# Designing an antibody Fv against a CAP domain-containing protein from Sporomusa

Target sequence: MNKDRADNGLTALKSNVQLTKLAEDYAQDMIKRGYFSHYNPEGLSPFQRMNNAGITYKTAGENLAINTSVAAAEKAFMNSSGHRANILNSTYTDVGVGVVRSPGGSVYVVQEFISK

Starting Fv, with each chain numbered sequentially: VH: DVQLQESGPSLVKPSQTLSLTCSVTGDSVSRYLRSWIRKFPGNRLEYMGYVNSRGNTGYNPSLKSRISITRDTSKNQYYLDLNSVTTEDTATYYCANSFLDYWGQGTLVTVSA VL: DIVLTQSPATLSVTPGNSVSLSCRASQSVDFFLHWYQQKSHESPRLLIKYIFQRVSGIPSRFRGRGRGTRFRLSINSVETEDFGMYFCQQSEERLYTFGGGTKLEIK

Predicted structure:
């Protein structure tokens, strides 16, 4: 992620403990409750979930992937214009990454981005 | 497990409001996003809209001026109101959960003079 | 809005033969493509979620594949209980849309 930003002339995103916890919890929830979506079964968006966690921000974004490995997920993110736009957004300052392997062997990857 | 049950009139006259109830059993109605879907006589399915756990709604643009989805947590129900119906609103109406993995049995509503 | 186009509209098959149903999206829906079966007088039943994941209790003769904008549902060795309507549905956007359906009928 930050290597891709450096390759594009962008400053590194700061790892954020609250966002990492949020991302890990969401990856675990998607596995536990058997869904894959930006919206949980409650119908809450990434923004609403961040607000519920007490995270403050000016702007925010989220990337989601299921893949065989973290490396494969990152490659897939960069090959998707929407996911790539989040990774390369110059206004974002902080990121949290959640990586959780499901019992079936798939890796769920969640990236949460904010600007302060 | 959650059960969803539709109820309401089977016949509604044109220009009236179609009002349906979904009764939720085994869960709080406000816990999850709740949906309404309908199937027309020609076997076409249409997602009508939702109400989420915070009470926010989203409606199919083709219905946005006519549709209202509300809920009553004390009765554990959520509702569909469709205003100014025409014969083209004749369909089987279903309530469902957020990912459409649980559906009610459906209720046929005929709009006829 | 994301439009899902299913083809063919009707597919006639002799039990024991295999079929493949098509769903095309007007824009990428990533992994957010699902398949439903609806028999006469029944509620729709989710068969396959996220392109290829069979729901518990769904026979292995049902298989999904595809990516991006092009998806297929295969039914190997069709059984008499499989006749009915099949719909694809996208959940890439919160306001879901369905395909127009494919009727699977006995030849």
């Amino acid at each position: 992620m930050n290597k891709d930003r450096a390759d594009n002339g962008l400053t590194a995103l700061k790892s954020n403990v609250q966002l990492t916890k949020l991302a890990e919890d969401y990856a675990q929830d998607m596995i536990k409750r058997g869904y894959f979506s930006h919206y949980n079964p409650e119908g809450l968006s990434p923004f609403q979930r961040m607000n519920n966690a007490g995270i403050t921000y000016k702007t925010a974004g989220e990337n989601l992937a299921i893949n065989t490995s973290v490396a494969a997920a990152e490659k897939a993110f960069m090959n998707s214009s929407g996911h790539r736009a989040n990774i390369l957004n110059s206004t974002y300052t902080d990121v949290g990454v959640g990586v959780v392997r499901s019992p079936g062997g798939s890796v769920y990857v969640v990236q949460e981005f904010i600007s302060k | 497990d959650v059960q969803l049950q539709e109820s309401g009139p089977s016949l509604v006259k044109p220009s009236q409001t179609l009002s349906l109830t979904c009764s939720v059993t085994g869960d709080s109605v406000s816990r999850y996003l709740r949906s309404w879907i309908r199937k027309f006589p020609g076997n076409r399915l249409e997602y009508m809209g939702y109400v989420n756990s915070r009470g926010n709604t989203g409606y199919n643009p083709s219905l946005k001026s006519r549709i209202s989805i509300t809920r009553d947590t004390s009765k554990n129900q959520y509702y569909l109101d469709l205003n100014s119906v025409t014969t083209e609103d004749t369909a089987t109406y279903y309530c469902a959960n957020s990912f459409l993995d649980y559906w009610g049995q459906g209720t046929l509503v005929t709009v006829s003079a | 809005d994301i439009v899902l186009t299913q083809s063919p509209a009707t597919l006639s098959v002799t039990p024991g033969n295999s079929v493949s149903l098509s769903c095309r999206a007007s824009q990428s829906v990533d992994f957010f493509l699902h398949w439903y079966q609806q028999k006469s007088h029944e509620s729709p039943r989710l068969l396959i979620k996220y392109i290829f994941q069979r729901v518990s209790g769904i026979p292995s003769r049902f298989r999904g594949r595809g990516r991006g904008t092009r998806f297929r549902l295969s039914i190997n060795s069709v059984e008499t209980e499989d006749f009915g309507m099949y719909f694809c549905q996208q959940s890439e956007e919160r306001l879901y849309t369905f395909g127009g359906g494919t009727k699977l009928e006995i030849k």

All structures and effects described here come from computation, and none from experiment.

## Heavy F99V

Heavy F99, in CDR-H3, packs against target Y35, S37, N40 and P41. What happens when it becomes valine?

This mutant is expected to reduce affinity sharply compared with the starting design, which stays the current lead. It yields no reliable bound structure. Valine is still hydrophobic, but probably too short to span the surface the ring covers.

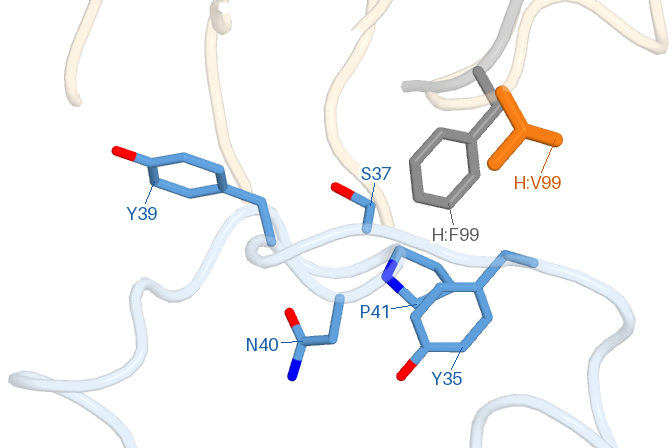
Heavy F99V near target Y35, S37, Y39, N40 and P41, with the old side chain gray, the new one orange and target residues blue. In every panel, a dashed line is a polar contact in that particular model; only those that persist from model to model count as bonds in the text.

## Heavy N52S and light R94V

Heavy N52, in CDR-H2, rests on target G43 and hydrogen-bonds to its backbone, while light R94, in CDR-L3, lies against target Y39. How does the Fv respond when both are shortened?

A large drop in affinity is expected, and the binding arrangement becomes uncertain. Serine may fall short of the backbone, or valine of the tyrosine; the pair cannot tell us which matters.

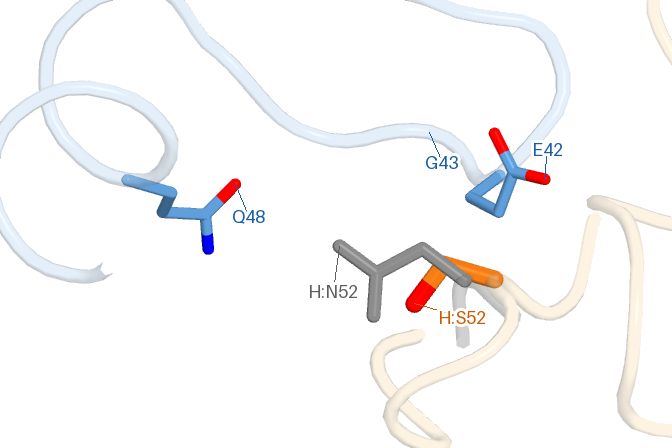
Heavy N52S with target E42, G43 and Q48.

## Heavy F99D

What does aspartate do in place of heavy F99, the ring against target Y35, S37, N40 and P41?

It is expected to reduce affinity greatly, again leaving no trustworthy model of the complex. Like valine, aspartate lacks the ring's broad face, and partly burying its charge probably adds a further cost.

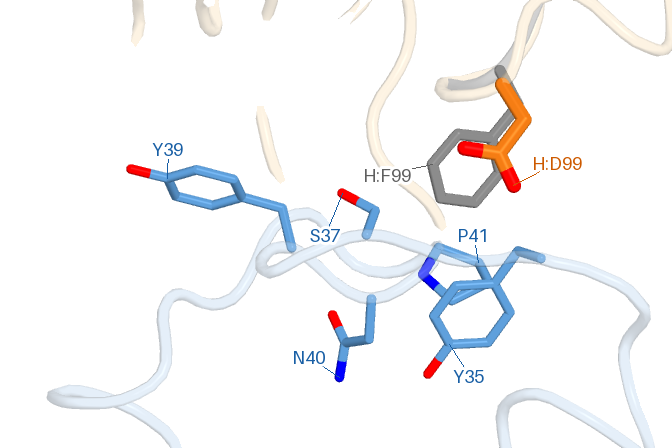
Heavy F99D with target Y35, S37, Y39, N40 and P41.

## Heavy Y32F and L33V

In CDR-H1, heavy Y32 packs on target P41 and E42. Heavy L33 touches target G43 and forms a backbone-to-backbone hydrogen bond with P41. What follows from trimming both side chains?

Affinity is expected to stay about the same, so the current lead stands. Heavy F32 keeps both contacts, suggesting that the tyrosine hydroxyl adds little. Heavy V33 loses G43 but retains the hydrogen bond, which uses no side-chain atoms.

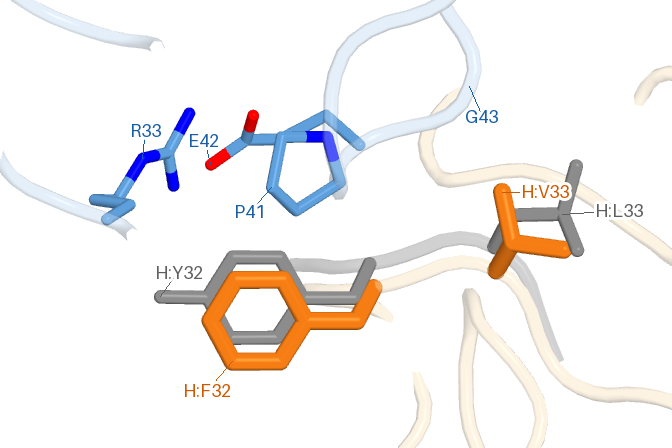
Heavy Y32F and L33V with target R33, P41, E42 and G43.

## Light I51V

Light I51, in CDR-L2, has no consistent contact with the target. What is the effect of valine here?

Essentially no change in affinity is expected, and the mutation is not kept. Valine makes no lasting contact either, so the missing methyl group probably goes unnoticed at the interface.

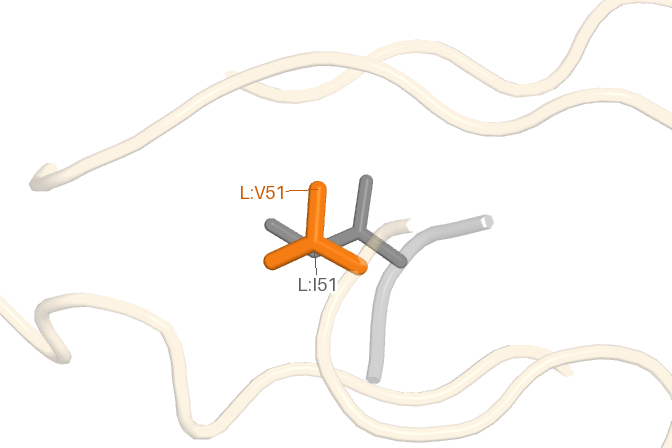
Light I51V, with no target residue near enough to draw.

## Heavy R31Y and R54V

Heavy R31, in CDR-H1, only grazes target E42, and heavy R54, in CDR-H2, packs on target L44. How does the Fv fare with tyrosine and valine replacing these arginines?

The pair is expected to reduce affinity, and the mutant cannot be placed on the target with confidence. Valine may be too short to reach L44, or tyrosine may fit poorly; neither is tested alone.

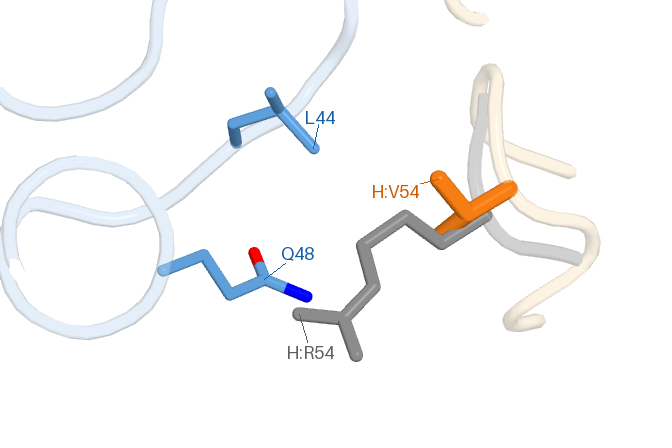
Heavy R54V with target L44 and Q48.

## Heavy Y32H

How does histidine compare with heavy Y32, which lies against target P41 and E42?

Expected affinity falls steeply, and no dependable bound structure emerges. Since phenylalanine was tolerated in an earlier pair, the likely problem is histidine's more polar ring against the nonpolar face of proline.

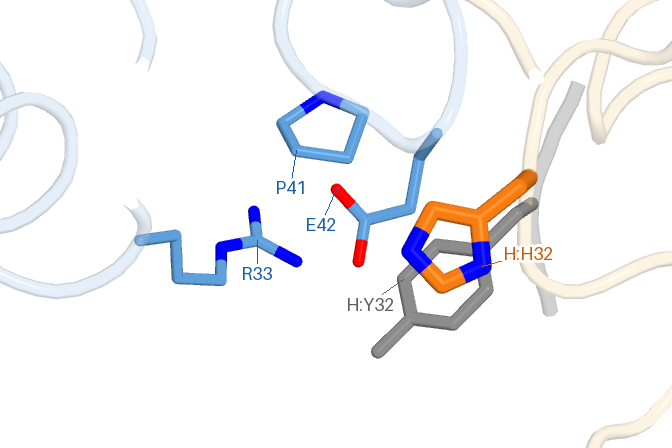
Heavy Y32H with target R33, P41 and E42.

## Heavy V29I and R54E

Heavy V29, in CDR-H1, makes no steady target contact, while heavy R54 leans on target L44. What comes of enlarging the first and reversing the charge of the second?

The mutant is expected to leave affinity roughly unchanged and is set aside. Heavy I29 stays out of contact. Heavy E54 still packs on L44 and adds a hydrogen bond to target N52, and light R94 gains one to target Q48. However, heavy F99 loses target S37, and the framework residue light K49 loses its hydrogen bond to the target G34 backbone. These shifts may cancel, and position 54 apparently needs no positive charge.

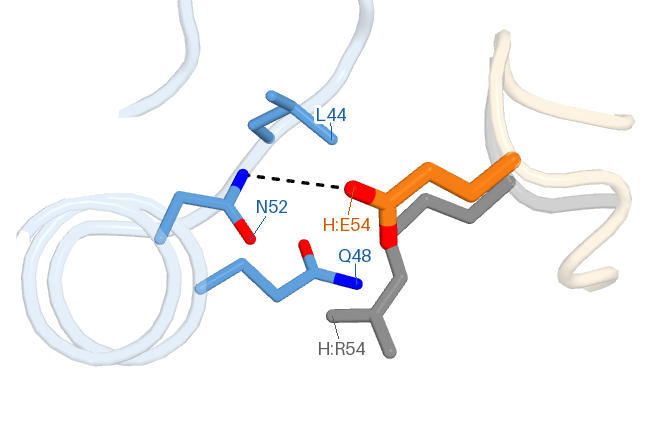
Heavy R54E with target L44, Q48 and N52.

## Heavy Y32L and R54Q

Heavy Y32 covers target P41 and E42, and heavy R54 contacts target L44. What do leucine and glutamine do in their places?

Together they are expected to enhance affinity, and this mutant becomes the current lead. Heavy L32 packs on P41 alone, suggesting that a nonpolar surface matters more here than a ring. Heavy Q54 keeps L44 and hydrogen-bonds to target Q48 and N52, both in a helix. Its amide can donate and accept hydrogen bonds, which plausibly suits those two amides, though neither mutation can be credited separately.

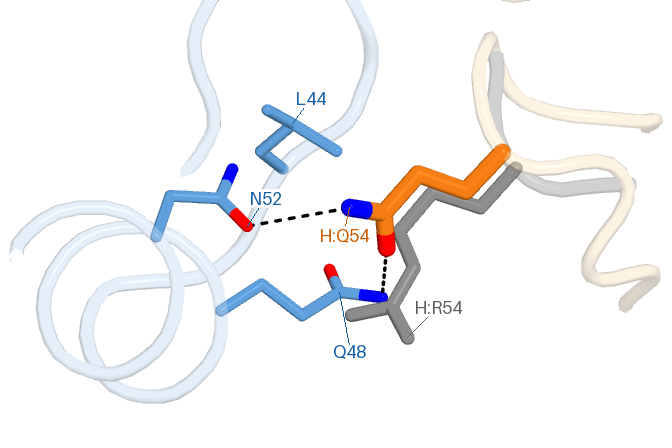
Heavy R54Q with target L44, Q48 and N52.

## Heavy S53N

Heavy S53, in CDR-H2, packs on target E42 and hydrogen-bonds to its backbone through both main chain and side chain. What if asparagine takes over?

Relative to the current lead, this is expected to reduce affinity severely, and the bound arrangement is left in doubt. Serine's small hydroxyl probably lets the two backbones approach closely, where a larger amide would crowd them.

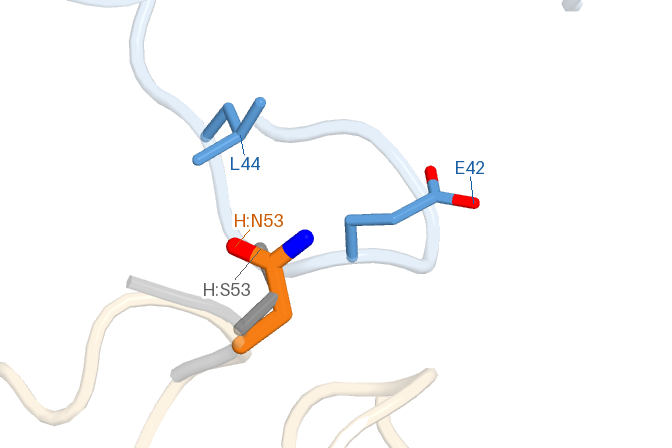
Heavy S53N with target E42 and L44.

## Heavy R31K

In the current lead, heavy R31 sits near target R33, another positive charge. What difference does lysine make?

Little or none is expected for affinity, so arginine stays. Heavy K31 merely brushes target E42. The swap preserves the charge at a peripheral position, which may explain the flat result.

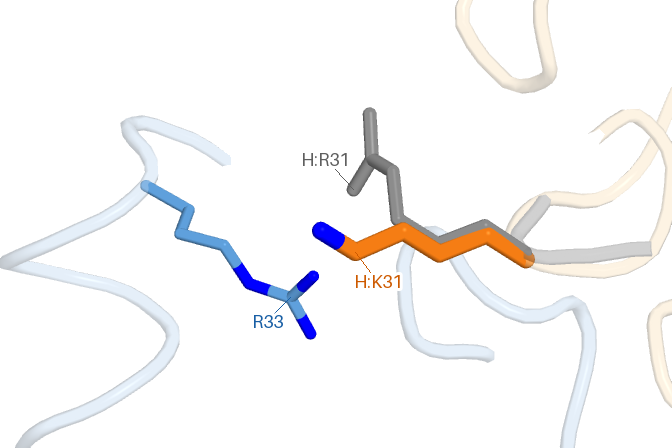
Heavy R31K with target R33.

## Heavy S98P

Heavy S98, in CDR-H3, packs on target P41 and hydrogen-bonds to its backbone. How does proline behave here?

The mutation is expected to enhance affinity and joins the current lead. Heavy P98 gives up the hydrogen bond but keeps the packing. Its nonpolar ring may match the target's proline better, and its rigidity may steady the loop carrying heavy F99.

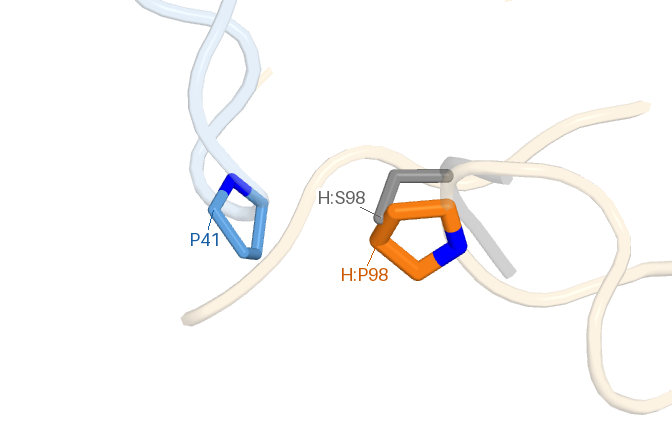
Heavy S98P with target P41.

## Heavy L33T and light R94D

Heavy L33 bonds to target P41 through the backbone and touches G43, while light R94 packs on target Y39. What is the result of putting threonine and aspartate there?

Much lower affinity is expected than for the current lead, with no convincing structure for the complex. Threonine resembles the previously tolerated valine in shape but is polar. Aspartate lacks arginine's length and the positive charge that can favor an aromatic face. Either could be responsible.

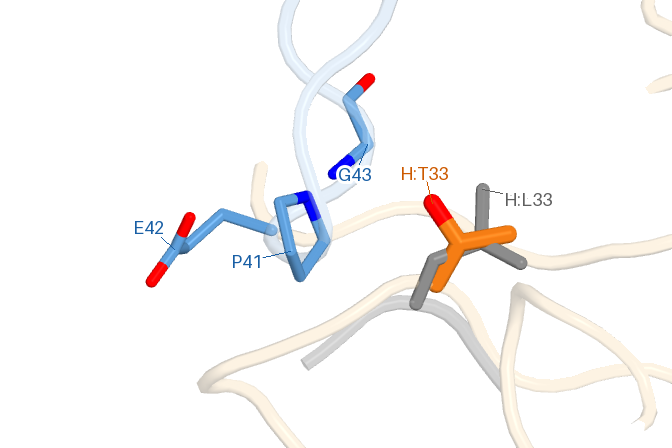
Heavy L33T, laid onto the earlier design's pose, with target P41, E42 and G43.

## Heavy L33I and F99A

Heavy L33 meets target P41 and G43, and heavy F99 spans target Y35, S37, N40 and P41. How do isoleucine and alanine perform together?

They are expected to reduce affinity drastically, and the Fv's placement is unresolved. Losing the ring is the likelier cause, given the two single mutants at heavy 99, although isoleucine may contribute.

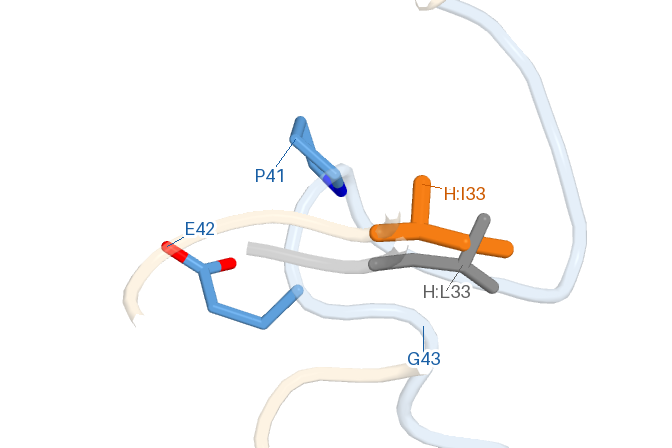
Heavy L33I with target P41, E42 and G43.

## Light F32N

Light F32, in CDR-L1, packs against target F36. What happens with asparagine in its place?

This mutant is expected to enhance affinity, making it the current lead. Light N32 hardly reaches F36, which remains covered by light F31 and Y50, and light F31 also touches target I66. The reduced contact at position 32 does not itself explain the gain.

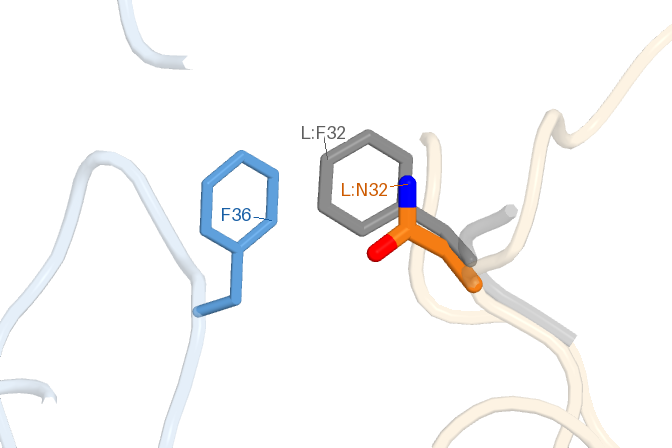
Light F32N with target F36.

## The resulting design

The best design carries heavy Y32L, R54Q and S98P with light F32N. It is expected to enhance affinity greatly over the start, though confidence in its modelled interface is only moderate.

Final sequence: VH: DVQLQESGPSLVKPSQTLSLTCSVTGDSVSRLLRSWIRKFPGNRLEYMGYVNSQGNTGYNPSLKSRISITRDTSKNQYYLDLNSVTTEDTATYYCANPFLDYWGQGTLVTVSA VL: DIVLTQSPATLSVTPGNSVSLSCRASQSVDFNLHWYQQKSHESPRLLIKYIFQRVSGIPSRFRGRGRGTRFRLSINSVETEDFGMYFCQQSEERLYTFGGGTKLEIK

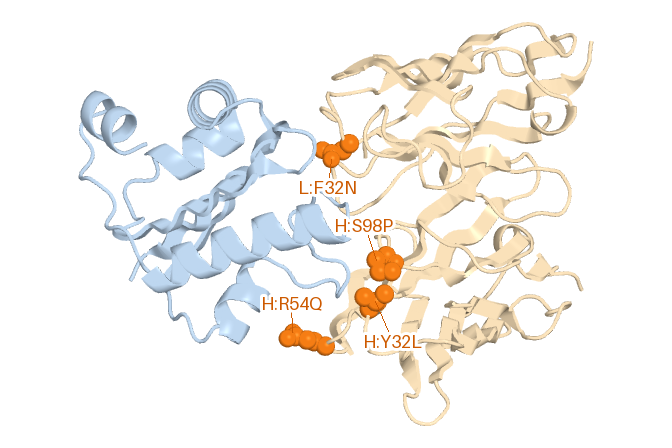
The whole final complex, with the target pale blue, the binder pale orange and the side chains that differ from the start as orange spheres.

## What this target wants from a binder

The site is mostly loop, running from target G34 to L44 and centered on P41. The predictions favor nonpolar side chains around that proline: phenylalanine at heavy 99, proline at heavy 98 and leucine at heavy 32 and 33. They argue against small or charged residues at heavy 99 and histidine at heavy 32.

Along the target backbone at E42 and G43, they favor keeping serine at heavy 53, where asparagine is costly, and more tentatively asparagine at heavy 52. Glutamine at heavy 54, tested only in a pair, packs on target L44 and joins heavy N56 in hydrogen-bonding to Q48. Its bond to target N52 is absent from the final model.

On the light chain, the favored design holds target F36 with the aromatic F31 and Y50, both untested, and has asparagine rather than a third ring at position 32. Light R94 against target Y39 looks worth keeping, since both mutants that replace it are predicted to bind far more weakly, although each also carries a heavy-chain mutation.